Researcher: The target is a PspA-associated domain-containing protein from Acidimicrobiales. Its site spans helices, strands and loops, mixing acidic and hydrophobic side chains.

Target sequence: MIVRILGEGKFEFPESELAKLEALDDMMVKAIESSDEEAFQNALNALIEKVRQEGKPADIENLDPSDLAIPHEGSTLSEVKELLEEGSS

Starting nanobody, numbered sequentially along the chain: EVQLVESGGGLVQPGGSLRLSCAASGFAIRNAVMAWFRQAPGKEREFVAESIYGIPTEYGASVVGRFTMSRDDSKNTVYLQMNSLRAEDTAVYYCAAFRIGSIRYARRYWGQGTLVTVSS

Predicted complex (target, then binder):
Amino acid sequence: MIVRILGEGKFEFPESELAKLEALDDMMVKAIESSDEEAFQNALNALIEKVRQEGKPADIENLDPSDLAIPHEGSTLSEVKELLEEGSS
Amino acid sequence: EVQLVESGGGLVQPGGSLRLSCAASGFAIRNAVMAWFRQAPGKEREFVAESIYGIPTEYGASVVGRFTMSRDDSKNTVYLQMNSLRAEDTAVYYCAAFRIGSIRYARRYWGQGTLVTVSS
Repeated sequence: MIVRILGEGKFEFPESELAKLEALDDMMVKAIESSDEEAFQNALNALIEKVRQEGKPADIENLDPSDLAIPHEGSTLSEVKELLEEGSS
Repeated sequence: EVQLVESGGGLVQPGGSLRLSCAASGFAIRNAVMAWFRQAPGKEREFVAESIYGIPTEYGASVVGRFTMSRDDSKNTVYLQMNSLRAEDTAVYYCAAFRIGSIRYARRYWGQGTLVTVSS
């Protein structure tokens, strides 16, 4: 599958490792819900690092569409919260 | 409810131009990866273009230089301007989207498609 880190690029990521990303994503969402900036930064950084470690940078000639899009490194809690709060209520 | 509604398909002569639209509802396109795909008869669905707010648009190799994807965030709509059309561009064109930011919510949505036929 293709995982894009905004501001960095696309990674080929093994679907067998998706559950690990989901666990880190859950931590990020919980940090947003509790307005915990430090926990949010830790979770986001861990999520990005897992993609870098378990993924392979997509070949520059790889034109496959993104399957997932993760916020850029350095995103704030409020920026990501805004991305997640559209249209749901 | 999330909806994507394509329009603008039709019959066009080779070398002609056509503009497709995809109106989105139930989410803001600014917060999503928006894309165009196409499926020609008897072929697999093919990536055409992908647009993310603030990032240069990416194109499939078969359409680069001829097609331009654009967006109007105030109308919650994306467009595909197709120029220099060829018979090989005949396909059902699909709009697609998924939300940015969280893996939990990264569900891809599809429109019903709009048919483009390039024939003399």

Modeller: Every structure and binding outcome here is computed rather than measured. Each mutant is compared with the baseline, the best design so far.

Researcher: Binder Arg107, in CDR3, has no steady target contact. Is Arg107Pro favourable or unfavourable?

Modeller: Strongly unfavourable for predicted binding, with no reliable complex emerging. Lost contacts can't explain it; proline may distort the loop.

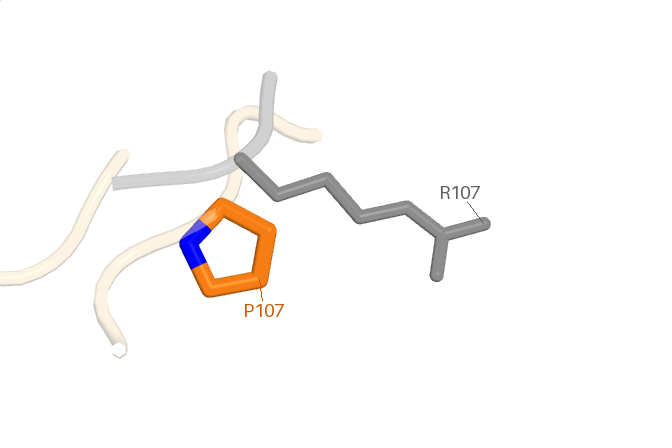
Arg107Pro, with the old side chain gray and the new orange; target residues, blue in these close-ups, are too distant to appear. The close-ups each come from a single predicted structure, whose polar contacts are dashed; the discussion ignores those that don't recur across predictions.

Researcher: CDR3's Phe98 rests against target Ser66, Asp67, Leu68 and Ala69. True or false: Phe98Asp strengthens binding.

Modeller: False; predicted binding is much weaker, and the pose uncertain. Aspartate probably sacrifices the ring's packing while bringing negative charge near target Asp67.

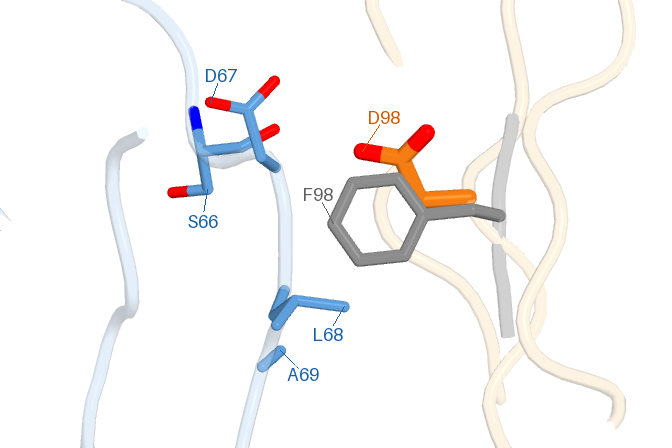
Phe98Asp, overlaid on the earlier pose, with target Ser66 through Ala69.

Researcher: Ala28 in CDR1 grazes target Glu86, and Ala106 in CDR3 grazes Asp67 and Leu68. Is Ala28Phe + Ala106Ser an improvement?

Modeller: Yes, a predicted improvement, and the new baseline. Phe28 packs against target Gly87 and Ser106 skims Leu68, though binder Gly101 loses its backbone hydrogen bond to target Ala69. The ring's added surface may help, but neither change is isolated.

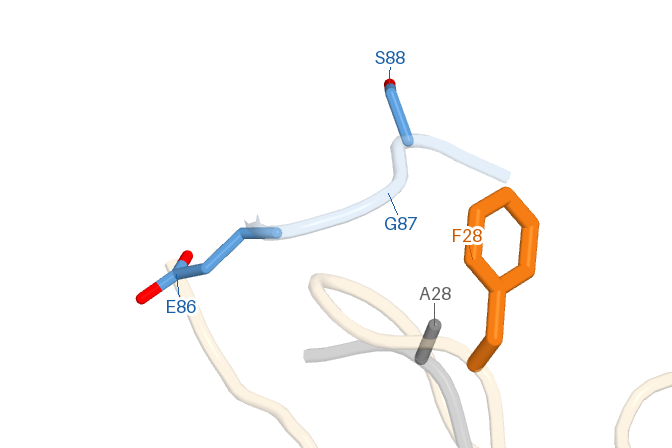
Ala28Phe with target Glu86, Gly87 and Ser88.

Researcher: CDR3's Ile100 packs against target Leu6 and Ala69, while Ser106 skims Leu68. What's the verdict on Ile100Glu + Ser106Glu?

Modeller: Unfavourable: far weaker predicted binding, without a dependable pose. Either carboxylate could be costly beside hydrophobic residues on an already acidic target.

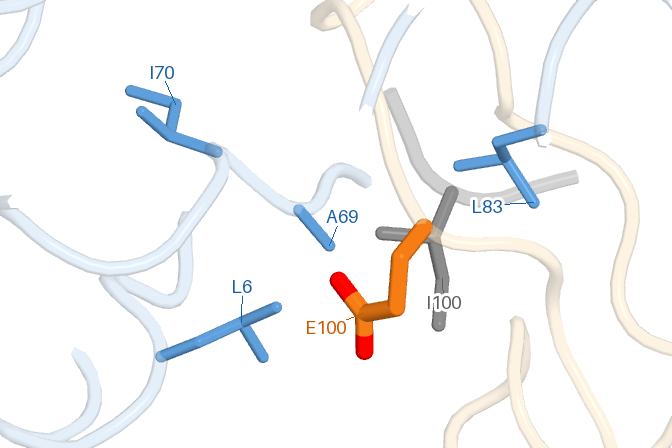
Ile100Glu with target Leu6, Ala69, Ile70 and Leu83.

Researcher: Arg99 in CDR3 lies against target Glu86, forming a salt bridge. How would Arg99Tyr change engagement?

Modeller: It greatly weakens modelled engagement, leaving the placement uncertain. Tyrosine is neutral, so losing the charge pair is the likely cause.

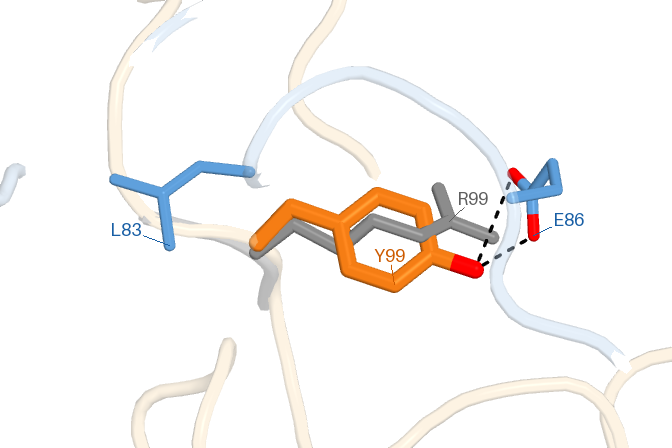
Arg99Tyr with target Leu83 and Glu86.

Researcher: Glu58 in CDR2 forms salt bridges with target Arg4 and Lys10, and Ile100 contacts Leu6 and Ala69. Is Glu58Asp + Ile100Val favourable?

Modeller: It looks neutral in the predictions, so the baseline stays. Asp58 keeps both bridges. Val100 retains only target Ala69, while binder Tyr105 gains Leu84. Preserving charge and hydrophobic character seems sufficient here.

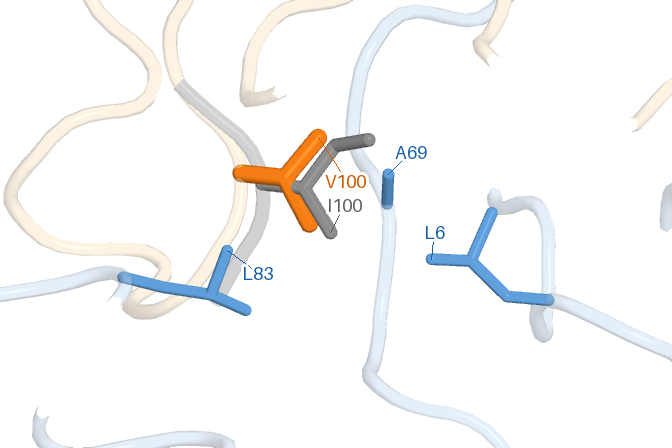
Ile100Val with target Leu6, Ala69 and Leu83.

Researcher: CDR1's Gly26 brushes target Glu86, Gly87 and Ser89, and Ser106 skims Leu68. True or false: Gly26His + Ser106Ile strengthens binding.

Modeller: False; predicted binding gets weaker. His26 makes no lasting contact, although Ile106 packs against target Leu68 and binder Gly101 regains its bond to Ala69. Those gains don't explain the decline; perhaps CDR1 needs glycine's flexibility.

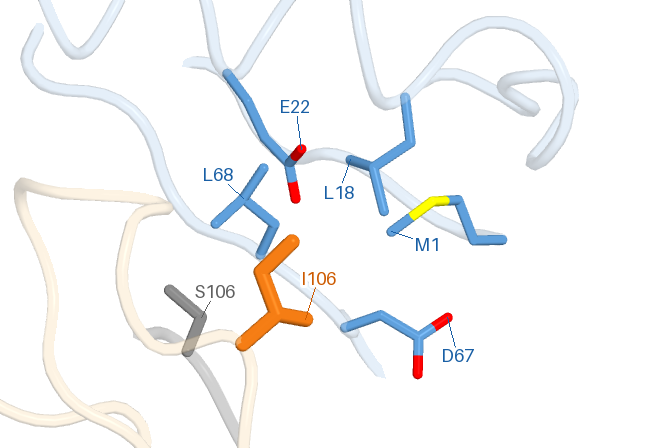
Ser106Ile, with the old binder overlaid on the new pose, near target Glu22, Asp67 and Leu68.

Researcher: Ile55 in CDR2 lightly touches target Arg4 and Leu6. Gly101 in CDR3 grazes Asp25, Met28, Ala69, Pro71, Val80 and Leu84. Does Ile55Val + Gly101Pro improve on the baseline?

Modeller: No, a large predicted step backward, with no convincing complex. Proline may crowd that close approach and lacks a backbone NH, though valine could share the blame.

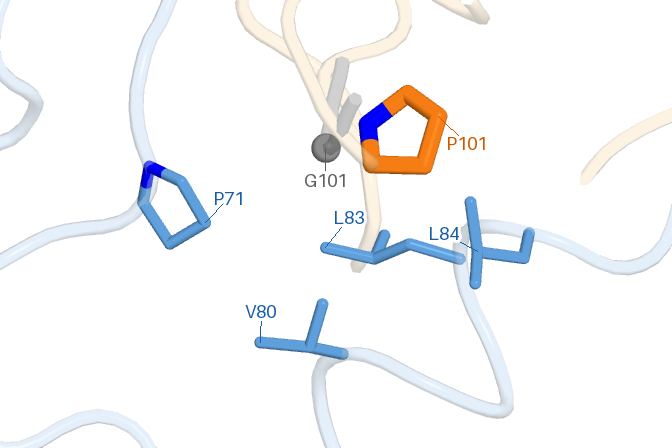
Gly101Pro with target Pro71, Val80, Leu83 and Leu84.

Researcher: CDR2's Ile52 leans on target Arg4. What's the verdict on Ile52Thr?

Modeller: Unfavourable: predicted binding is much weaker and the pose unresolved. This baseline may depend on packing that the smaller, more polar threonine cannot supply.

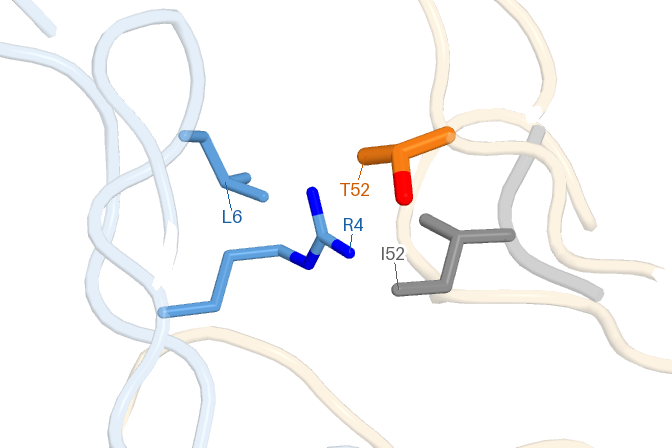
Ile52Thr with target Arg4 and Leu6.

Researcher: Ile100 contacts target Leu6 and Ala69. CDR3's Arg104 bonds to Asp25 through its backbone and forms a salt bridge with Asp26. How would Ile100Phe + Arg104Gly affect engagement?

Modeller: It sharply weakens predicted engagement, and no trustworthy pose remains. The ring may be too bulky, and glycine forfeits the bridge; either could be responsible.

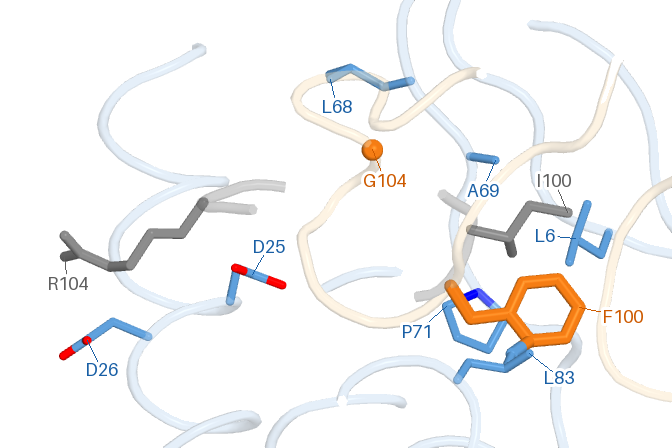
Ile100Phe + Arg104Gly with target Leu6, Asp25, Asp26 and Ala69.

Researcher: Ile52 leans on target Arg4, and CDR3's Ser102 hydrogen-bonds to Asp25. Is Ile52Thr + Ser102Leu favourable or unfavourable?

Modeller: Strongly favourable for predicted binding, and both changes enter the baseline. Thr52 only grazes target Leu6, but Leu102 nestles among Asp25, Met28, Val29, Ile32, Val80 and Leu84. Binder Gly101 regains its bond to target Ala69, and binder Tyr105 meets Leu84. Since Ile52Thr alone fares badly, leucine earns the credit, probably by filling a hydrophobic pocket between helices.

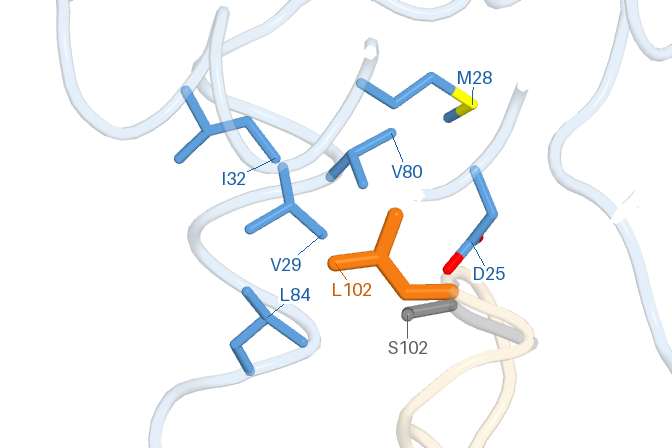
Ser102Leu with target Asp25, Met28, Val29, Ile32, Val80 and Leu84.

Researcher: Gly26 brushes target Glu86 and Ser89, and Thr52 grazes Leu6. True or false: Gly26Pro + Thr52Ala strengthens binding.

Modeller: False; predicted binding falls steeply, with no settled pose. Such faint contacts explain little, but proline might strain CDR1, or alanine undersupport CDR2.

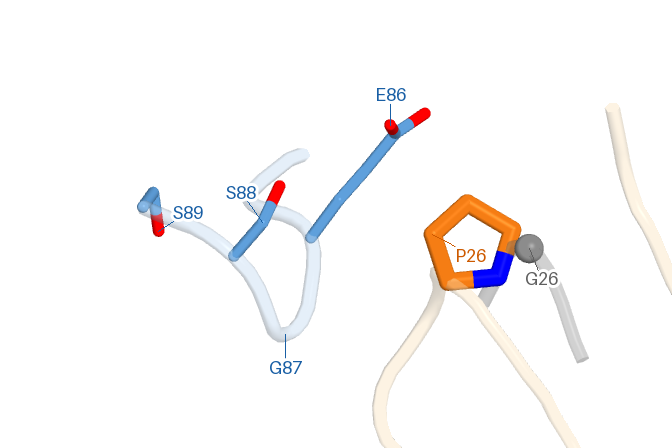
Gly26Pro with target Glu86 through Ser89.

Researcher: Ile100 still sits against target Leu6 and Ala69. Is Ile100Phe alone an improvement?

Modeller: No, a major predicted setback, lacking a credible complex. With valine tolerated in a pair, the position seems to suit compact aliphatic side chains.

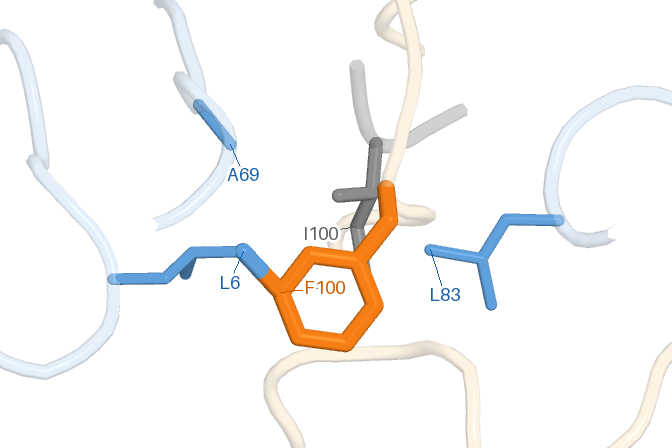
Ile100Phe with target Leu6, Ala69 and Leu83.

Researcher: Ile55 now packs against target Arg4. What's the verdict on Ile55Thr?

Modeller: Unfavourable: much weaker predicted binding. Thr55 still meets target Arg4. Binder Arg99 gains a hydrogen bond to target Leu84's backbone, while binder Leu102 loses Val80. These small shifts hardly explain the size of the drop; reduced hydrophobic burial may contribute.

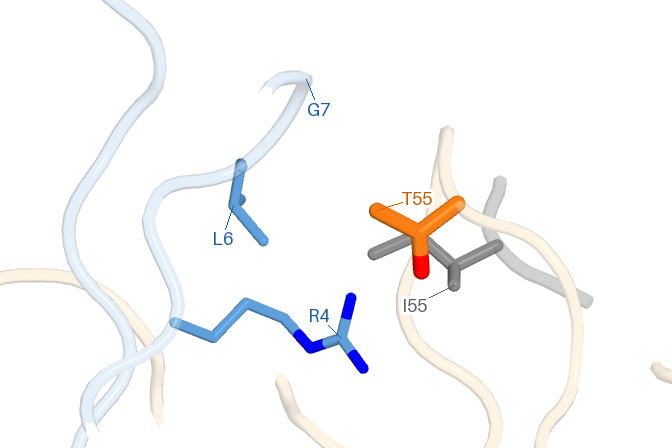
Ile55Thr with target Arg4, Leu6 and Gly7.

Researcher: Phe98 covers target Ser66 through Ala69. How would Phe98Ile change engagement?

Modeller: It weakens modelled engagement. Ile98 keeps only target Asp67; again binder Arg99 gains the Leu84 backbone bond and binder Leu102 loses Val80. Hydrophobicity alone seems insufficient without the ring's broad face.

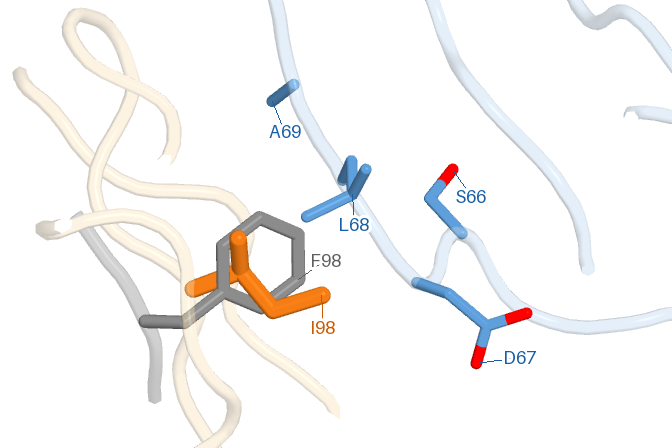
Phe98Ile with target Ser66 through Ala69.

Researcher: Gly101 bonds backbone to backbone with target Ala69. CDR3's Ile103 packs against Leu21, Asp25, Leu68 and Ile70, its backbone bonding to Asp25. Is Gly101Glu + Ile103Leu favourable?

Modeller: It is predicted to be very unfavourable, with no reliable placement. Glutamate probably lacks room, though leucine's different branching could also matter.

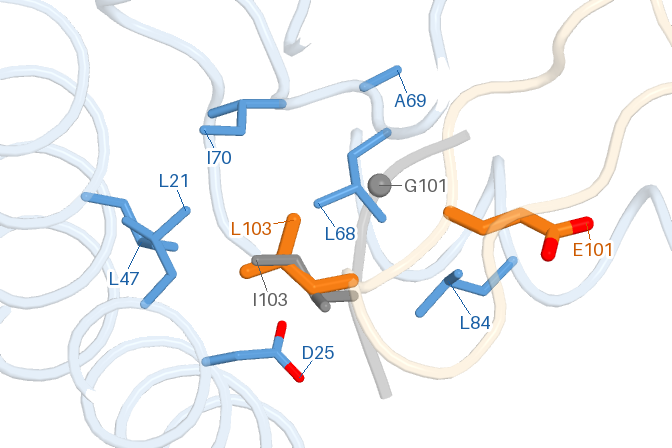
Gly101Glu + Ile103Leu with target Leu21, Asp25, Leu68, Ala69 and Ile70.

Researcher: CDR2's Glu50 rests on target Ser66, hydrogen-bonding to its side chain and backbone. True or false: Glu50Thr strengthens binding.

Modeller: False; predicted binding is far weaker and the pose doubtful. Threonine is probably too short to keep those bonds.

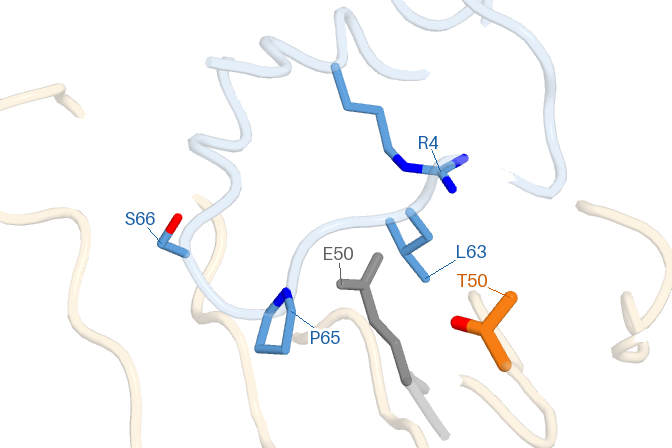
Glu50Thr with target Arg4, Leu63, Pro65 and Ser66.

Researcher: Gly26 brushes target Glu86 and Ser89, and Leu102 occupies the pocket between helices. Is Gly26Leu + Leu102Tyr an improvement?

Modeller: No, a long step backward in the predictions, with no clear pose. Tyrosine may overfill the pocket, but replacing glycine could also hurt.

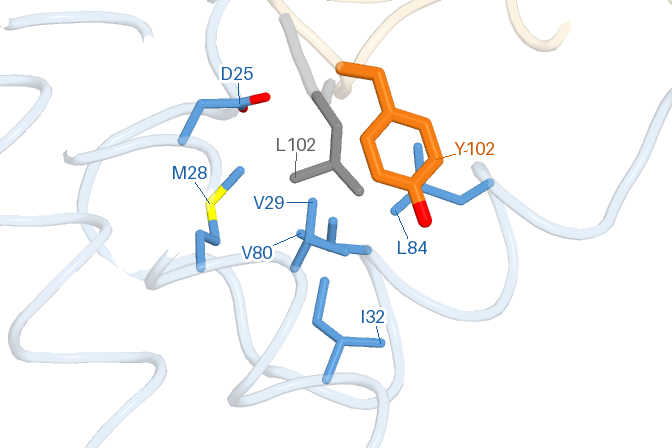
Leu102Tyr with target Asp25, Met28, Val29, Ile32, Val80 and Leu84.

Researcher: Phe27 in CDR1 has no persistent target contact. What's the verdict on Phe27Ile?

Modeller: Favourable: stronger predicted binding, so it joins the baseline. Ile27 makes no steady contact either, but neighbouring Phe28 gains packing against target Glu85, suggesting an indirect effect through loop shape.

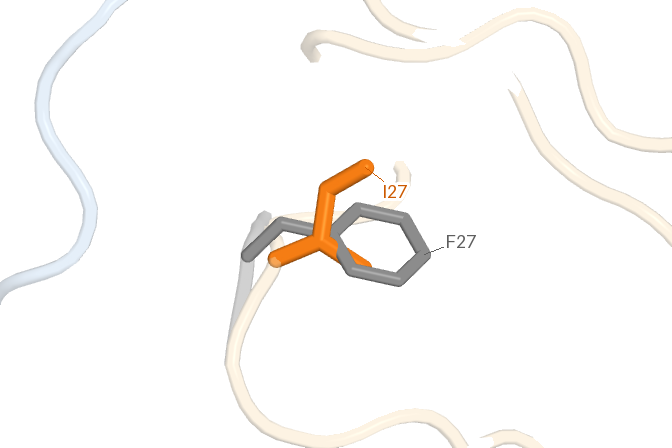
Phe27Ile, with no target residue near enough to draw.

Researcher: Which design is best overall?

Modeller: The one carrying Phe27Ile + Ala28Phe + Ile52Thr + Ser102Leu + Ala106Ser. Its predicted binding is far better than the starting nanobody's, with a confidently modelled interface.

Final sequence: EVQLVESGGGLVQPGGSLRLSCAASGIFIRNAVMAWFRQAPGKEREFVAESTYGIPTEYGASVVGRFTMSRDDSKNTVYLQMNSLRAEDTAVYYCAAFRIGLIRYSRRYWGQGTLVTVSS

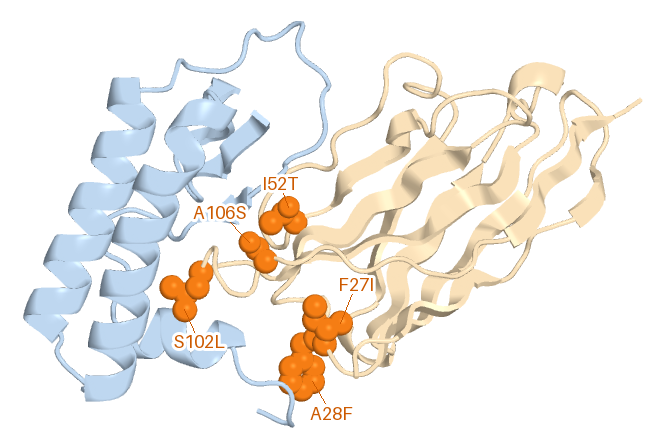
The final complex, target pale blue and binder pale orange, with side chains that differ from the start as orange spheres.

Researcher: What does this target want from a binder?

Modeller: The predictions favour a closely fitted, hydrophobic CDR3: leucine at 102 between the target's helices, phenylalanine at 98 across its Ser66 to Ala69 stretch, and a compact aliphatic residue at 100. Gly101 and Ile103 look worth keeping, although they are only varied in pairs.

Around that core, the predictions favour complementary polar contacts: binder Arg99 and Arg104 facing target Glu86 and Asp26, an acid at binder 58 facing Arg4 and Lys10, and binder Glu50 reaching Ser66. Binder Ile55 covers target Arg4, while framework Phe37 and Phe47, never varied, meet target Pro65. In CDR1, Ile27 with Phe28 suits the target loop around Glu86.

Avoid shrinking position 98, enlarging 100, or putting a polar residue at 55. Be wary of new acids or prolines in CDR3 and of replacing binder Gly26, though much of that evidence comes from paired changes.